# Editing a minibinder against a Bifidobacterium DUF3310 protein

The target was a DUF3310 domain-containing protein from Bifidobacterium.

Target sequence, possibly one domain of the protein: MSDNVNHPKHYENGPFECVELTRLLSFDWGNVVKYCYRWQSKNGVEDLRKAFWYAKDATMRGMQFYCDLDCDGPHARPLLEHLAEIDWAGLSDVWKALAFGPRQKVLTVLVRKIAELENEKDGE

Starting binder sequence: GKLTEAEIEQLSANLRIAFKQHNQVNLGEITDEDLERIKQRPIRRGKLLSPDEFFLEIAKVGVAKADAAEAAQ

In silico complex, binder last:
Amino acid sequence: MSDNVNHPKHYENGPFECVELTRLLSFDWGNVVKYCYRWQSKNGVEDLRKAFWYAKDATMRGMQFYCDLDCDGPHARPLLEHLAEIDWAGLSDVWKALAFGPRQKVLTVLVRKIAELENEKDGE
Amino acid sequence: GKLTEAEIEQLSANLRIAFKQHNQVNLGEITDEDLERIKQRPIRRGKLLSPDEFFLEIAKVGVAKADAAEAAQ
């Protein structure tokens, strides 16, 4: 990765490129990670709603977590664990569920986070 | 677009499948009153709820009830 030449070093852009993780995952689970990874710099809670949709779709289809080919879990888990450790995007519980399973727990965790963001603060 | 009763029932069933079979979370009971309240909510940002948005609103109610039931034990 190129050096940062312009801005204070901070985790605002993430500790690694999101694609380094998502390329290791199946389509739906990769999209869960993508929307969770970027939500604060992109479309906010709407991206978490998209993440929920993909997690639901993956769960109901029984979609495998990892890509079938040579992309595999030994490389994905350390990245997920790191995101959990630093509470990336405020979603440590999401990253823990993805890293350690059961991954379907992501549905409950996302619903709680979305409810916190949308409810009384926005609808007062 | 308003959701039909059949669509609401299917979305509720899909929610229970997704959470019960795979999530280990025992969702609270979604009642007809809960569904009516969700259908009567103000249009979000001037738009009617899509089926996927309605599903998420149902999920919010179910998780909240499950959490409340657990806290009461």

All structures and binding effects here were predicted by computation, and none was measured in an experiment.

## Helices 2 and 3 against the target's helices

The first variant was R44→K, in binder helix 2. R44 formed salt bridges with target E46 and E118, while lying near the like charge of target R49. Per the model, binding moved neither up nor down relative to the starting design, which remained the incumbent. K44 made no lasting target contact, and binder N23 no longer rested against target K105. The bridges apparently added little net benefit, perhaps because repulsion from R49 offset them.

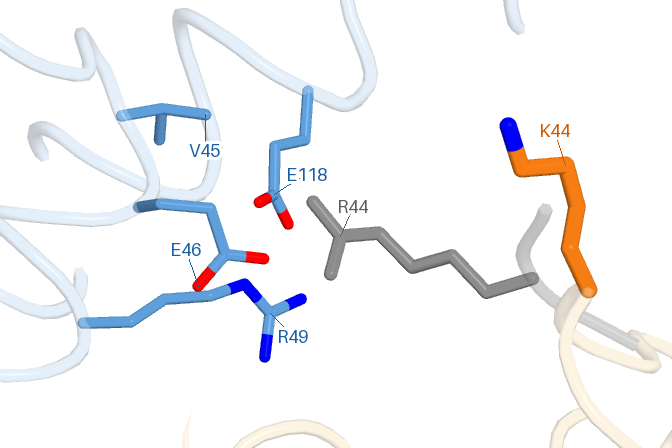
R44→K, with the old side chain in gray, the new one in orange, and target V45, E46, R49 and E118 in blue. In every panel, a dashed line is a polar contact in that particular model; the description keeps to bonds found in a majority of the models.

L56→Y + V63→I changed helix 3, where L56 rested against target R49, F52 and I114, and V63 against target T108, V111 and R112. When it came to this pair, predicted binding got far worse. The binder could not be placed reliably, so there were no new contacts to read. Tyrosine may have been too bulky for the leucine's space, although the larger isoleucine could also have contributed.

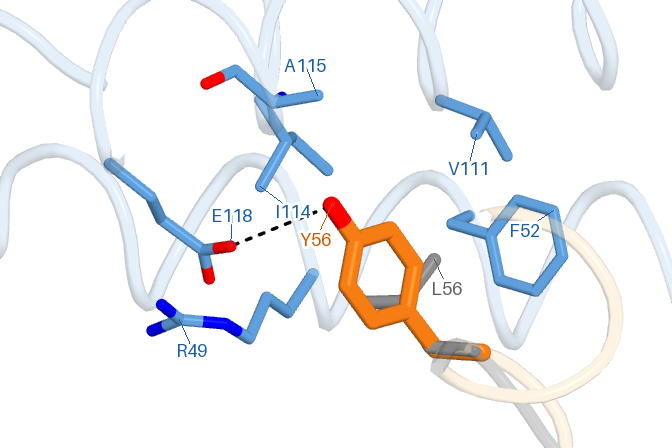
L56→Y with target R49, F52, V111, I114, A115 and E118.

D52→I + L56→W paired another edit of that leucine with one a turn earlier. Binder D52 lay against target W53, hydrogen-bonded to it and formed a salt bridge with target K56. Think of this variant as a large predicted downgrade to binding. No trustworthy bound arrangement emerged. Isoleucine cannot supply aspartate's polar interactions, and tryptophan needs much more room than leucine, so either edit could have been responsible.

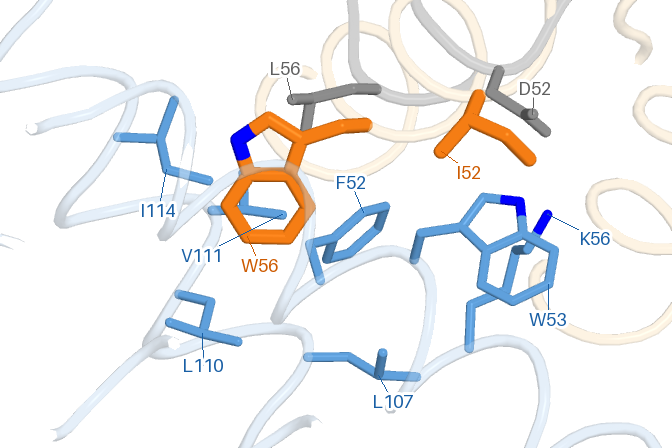
D52→I + L56→W laid onto the earlier design's pose, with target F52, W53, K56, L107, L110, V111 and I114.

R44→L + L56→N replaced the arginine that bridged to target E46 and E118 and the leucine beside target R49, F52 and I114. The expected effect was much weaker binding, and the modelled placement was uncertain. Asparagine is close to leucine in size but polar, and burying an amide without hydrogen-bond partners is costly. Since R44→K had shed the bridges at no predicted cost, position 56 was the stronger suspect, though it was not isolated.

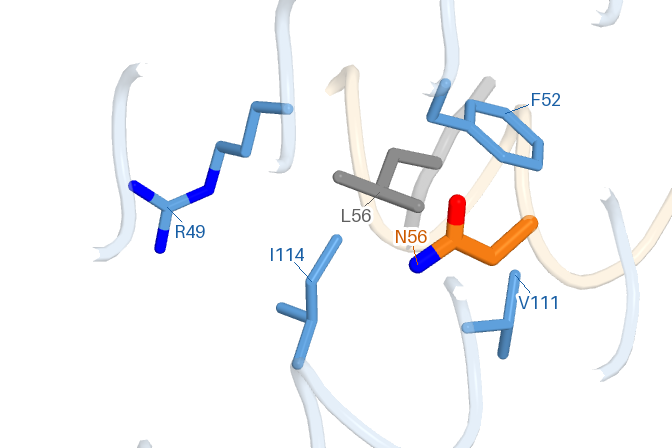
L56→N with target R49, F52, V111 and I114.

D67→E lengthened the acidic side chain that paired with target R112, toward the end of helix 3. Its status was that predicted affinity stayed about level with the incumbent's. E67 kept the salt bridge, while binder V63 lost its contact with R112. Either acid seemed able to reach this flexible arginine, and the incumbent kept D67.

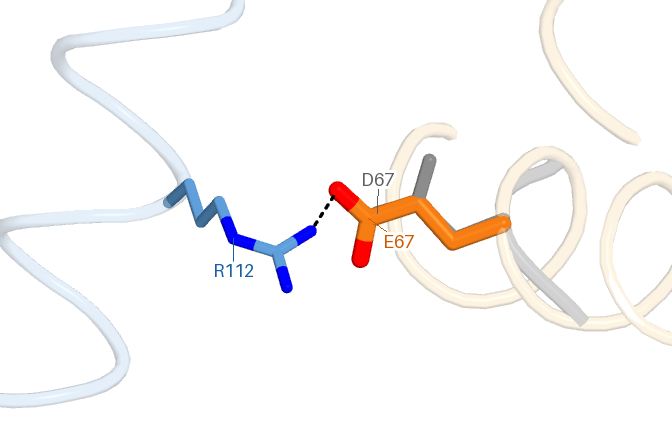
D67→E with target R112.

R45→K + L56→W combined a helix 2 position that had no persistent target contact with the leucine lying against target R49, F52 and I114. With these edits, the binder was predicted to grip the target far worse, and its position could not be settled. The lysine edit conserved charge at a residue doing little at the interface, so crowding by tryptophan was the more plausible cause.

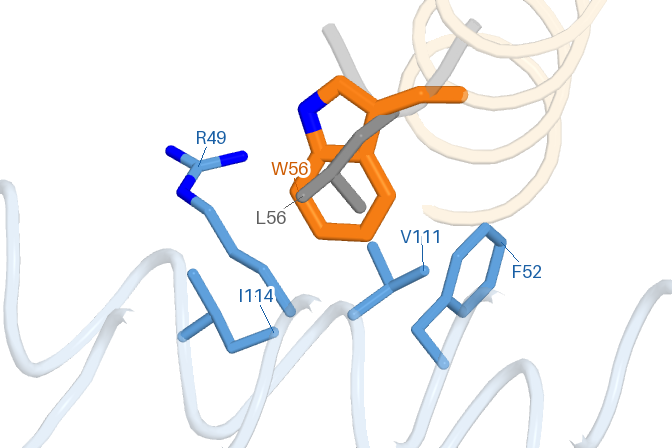
L56→W with target R49, F52, V111 and I114.

## The nonpolar patch around target F52 and V111, and its charged edge

V25→S + A59→F altered a binder loop residue that only grazed target T108 and a helix 3 alanine that sat against target V111. Per the model, binding stayed about where the incumbent had it, and neither edit was kept. S25 had no regular partner, but F59 spread across target F52, L107, T108 and V111, and binder L56 gained contact with V111. Meanwhile, binder F19 left target T108, binder H22 left target T59, and binder N23 lost its hydrogen bond to the backbone of target K105. The gains on helix 3 may have been cancelled by these losses on helix 1.

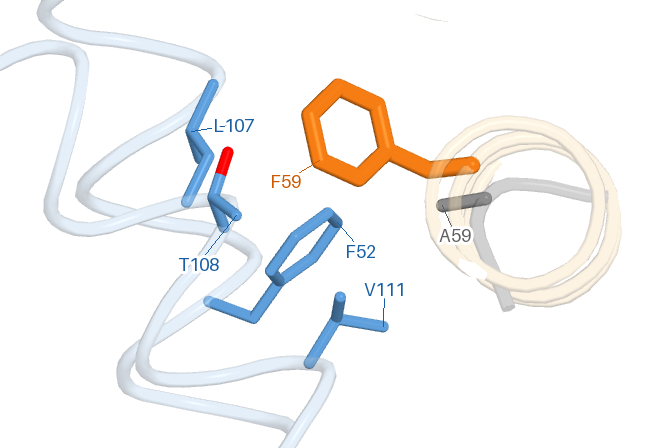
A59→F with target F52, L107, T108 and V111.

R44→Q + A59→F enlarged the same alanine beside target V111, this time also replacing the arginine paired with target E46 and E118. When it came to this combination, computed binding was essentially unchanged, and the incumbent stood. Q44 held no stable contact, while F59 met target F52, L107 and V111. Binder F19 traded target T108 for T59, binder H22 lost target T59 and Q104, and binder V25 picked up Q104. Again, the ring seemed to redistribute packing without a net gain.

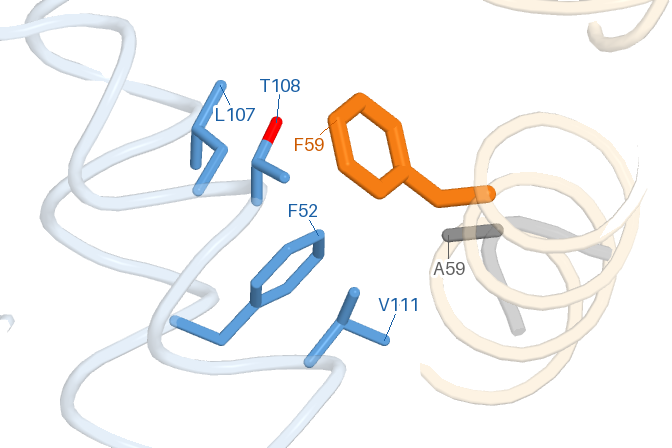
A59→F in the variant with R44→Q, shown with target F52, L107, T108 and V111.

E57→K reversed a charge on helix 3. E57 formed a salt bridge with target R49, although it also lay near the negative charge of target E118. This amounted to a large downgrade in predicted binding, with no dependable pose. Lysine might have suited E118, but it would also have turned attraction to R49 into repulsion. The result of this single edit suggested that the R49 pairing mattered more.

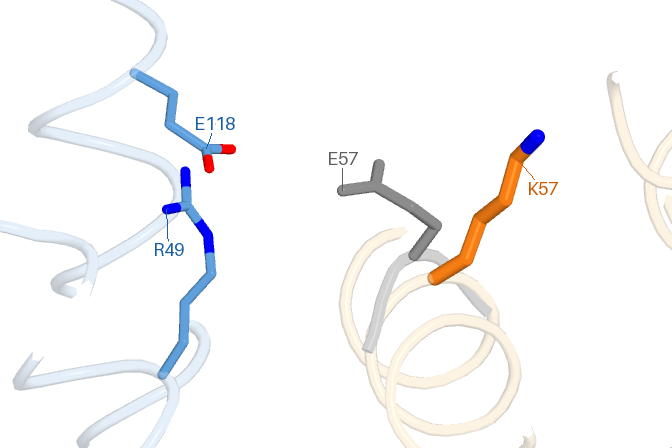
E57→K with target R49 and E118.

F19→D replaced a helix 1 ring that nestled against target F52, L107 and T108. The expected effect was weaker binding, and the complex was too uncertain to assign contacts. A short, charged aspartate probably could not cover this largely nonpolar surface, and would have had to give up favorable interactions with water to approach it.

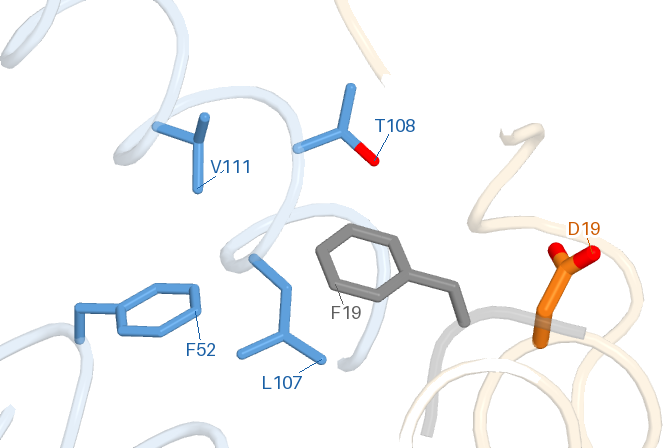
F19→D with target F52, L107, T108 and V111.

K60→Y + D67→Y exchanged charged residues on helix 3 for aromatic ones. K60 lay along target V111 and A115 and bridged to target E118, near the like charge of target R49, while D67 paired with target R112. The status here was sharply diminished predicted affinity versus the incumbent. No convincing placement was found. Tyrosine can form neither salt bridge, which offered a reasonable explanation, but the edits' separate costs were unknown.

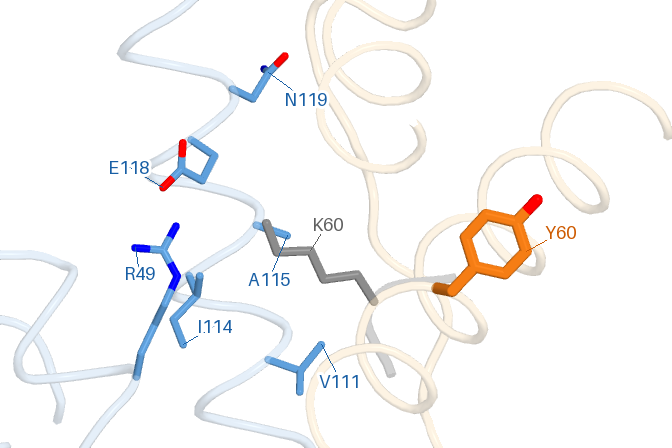
K60→Y with target R49, V111, I114, A115, E118 and N119.

V25→Q + L56→Y changed the loop valine that brushed target T108 and the leucine seated against target R49, F52 and I114. With this pair, the binder's modelled grip was far worse, and its pose was unresolved. Every variant that replaced L56 had fared badly, whatever the accompanying edit. That pattern suggested a site suited to a medium-sized nonpolar side chain, although L56 was never edited alone.

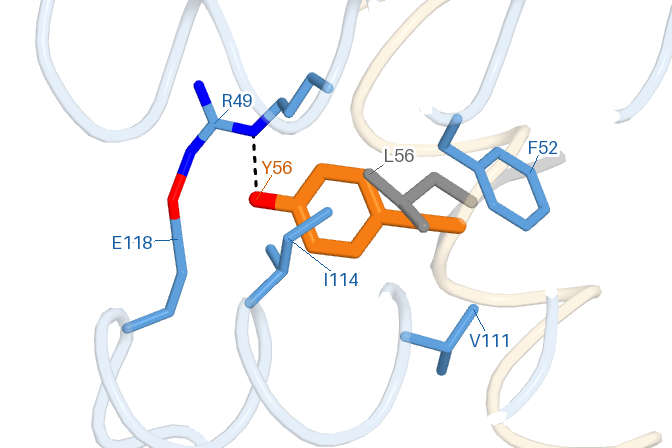
L56→Y with target R49, F52, V111, I114 and E118.

## The start of helix 3, near target R49 and K56

E53→D shortened a binder glutamate that made only glancing contact with target R49. Per the model, binding moved upward, and this variant became the incumbent. D53 formed a salt bridge with R49, while binder N23 lost its packing and backbone hydrogen bond with target K105, and binder V63 lost target R112. The shorter side chain may have held its carboxylate in a better position for the arginine, outweighing those losses.

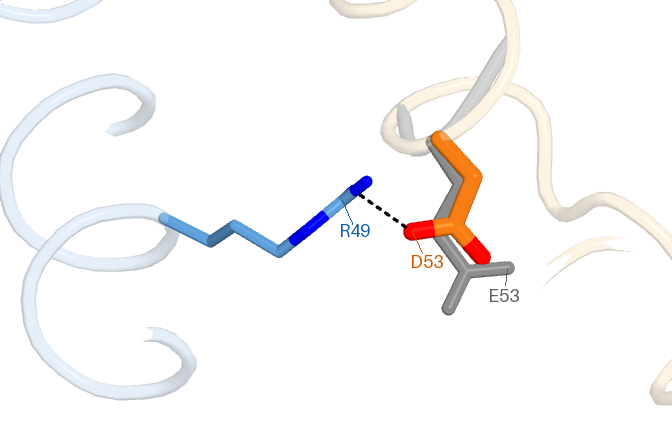
E53→D with target R49.

N23→K + D53→E was made on that new incumbent, in which N23 on helix 1 only skimmed target T108 and D53 bridged to target R49. When it came to these edits, predicted binding stayed about where it was, so N23 and D53 were retained. K23 found no steady partner, and E53 returned to a marginal contact with R49. Elsewhere, binder H22 and Q24 gained target P102, and binder V25 gained target Q104. That packing may have compensated for the lost bridge, which would make D53 helpful but not indispensable.

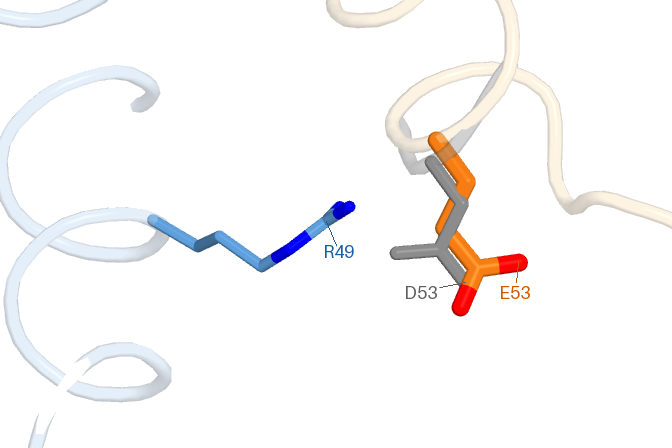
D53→E with target R49.

K20→E + F55→E introduced acids on helices 1 and 3. K20 had no consistent target contact, whereas F55 leaned on target F52 and K56. Think of the pair as a predicted upgrade to binding, and both edits joined D53 in the incumbent. E20 still had no regular partner, but E55 lay against target K56 and formed a salt bridge with it, as binder D52 lost its own bridge there. Binder L15 gained target F52, and binder Q24 gained target P102 and Q104. Glutamate plausibly suited the lysine by offering both aliphatic contact and opposite charge, but neither edit could be credited separately.

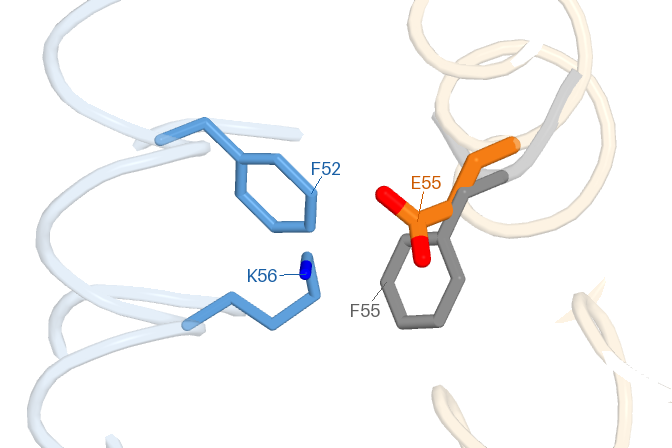
F55→E with target F52 and K56.

P42→A + F54→L edited positions in helices 2 and 3, neither of which was in sustained contact with the target. The predicted effect was stronger binding, and this variant became the incumbent. A42 and L54 made no steady contact either, but the pose shifted. Binder Q24 gained target M60, and binder V25 gained target K56 and L107, while binder N14 and I17 left M60 and binder L15 left target F52. Contacts at the edited positions did not explain the gain. Removing a proline and replacing an aromatic side chain with a smaller one may have changed how the binder's helices sat together.

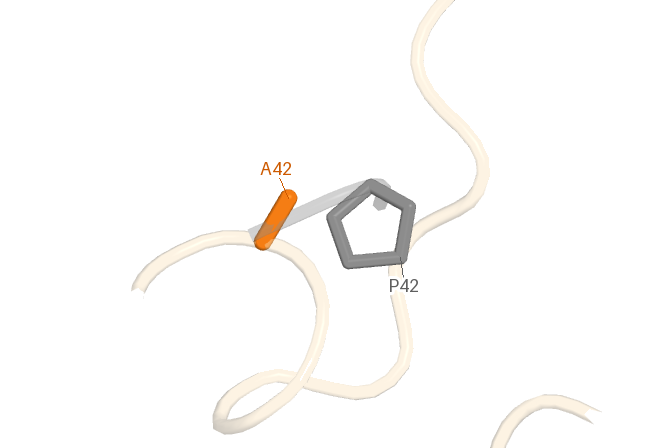
P42→A, with no target residue close enough to be drawn.

## The whole interface

That last incumbent was the best design overall, carrying K20→E + P42→A + E53→D + F54→L + F55→E. It was predicted to bind far better than the starting design, and its interface was modelled with confidence.

Final binder sequence: GKLTEAEIEQLSANLRIAFEQHNQVNLGEITDEDLERIKQRAIRRGKLLSPDDLELEIAKVGVAKADAAEAAQ

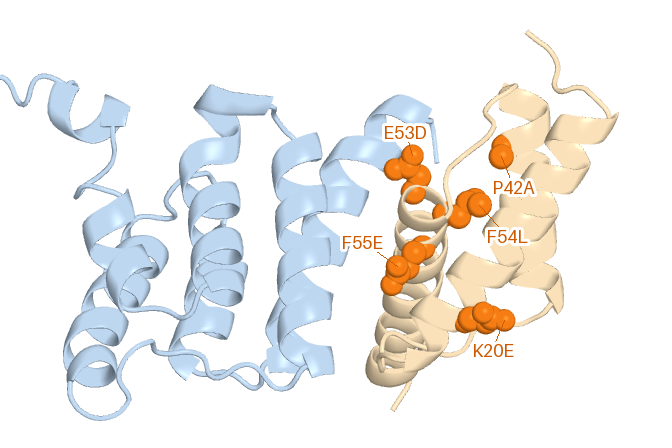
The final complex, with the target in pale blue, the binder in pale orange and the side chains that differ from the start as orange spheres.

The predictions favored a nonpolar stripe along binder helix 3, with L56 against target R49, F52 and W53, A59 against target V111, and V63 against target T108 and V111. Beside it, binder Q24, V25 and L27 together covered target F52, K56, M60 and L107, and the backbone of binder N26 hydrogen-bonded to target Q104.

Around that packing, they favored complementary charges: binder D53 and E57 for target R49, binder E55 for target K56, and binder D67 for target R112. In the other direction, binder K60 paired with target E118, and binder R45 with target D122.

The predictions argued against lysine at binder position 57 and, in the starting pose, aspartate at 19. With less certainty, because the edits came in pairs, they also disfavored large aromatics or asparagine at 56, and tyrosines at 60 and 67 together. Extra contact was not enough in itself, since variants with phenylalanine at 59 reached more of the target from that position with no predicted gain in binding.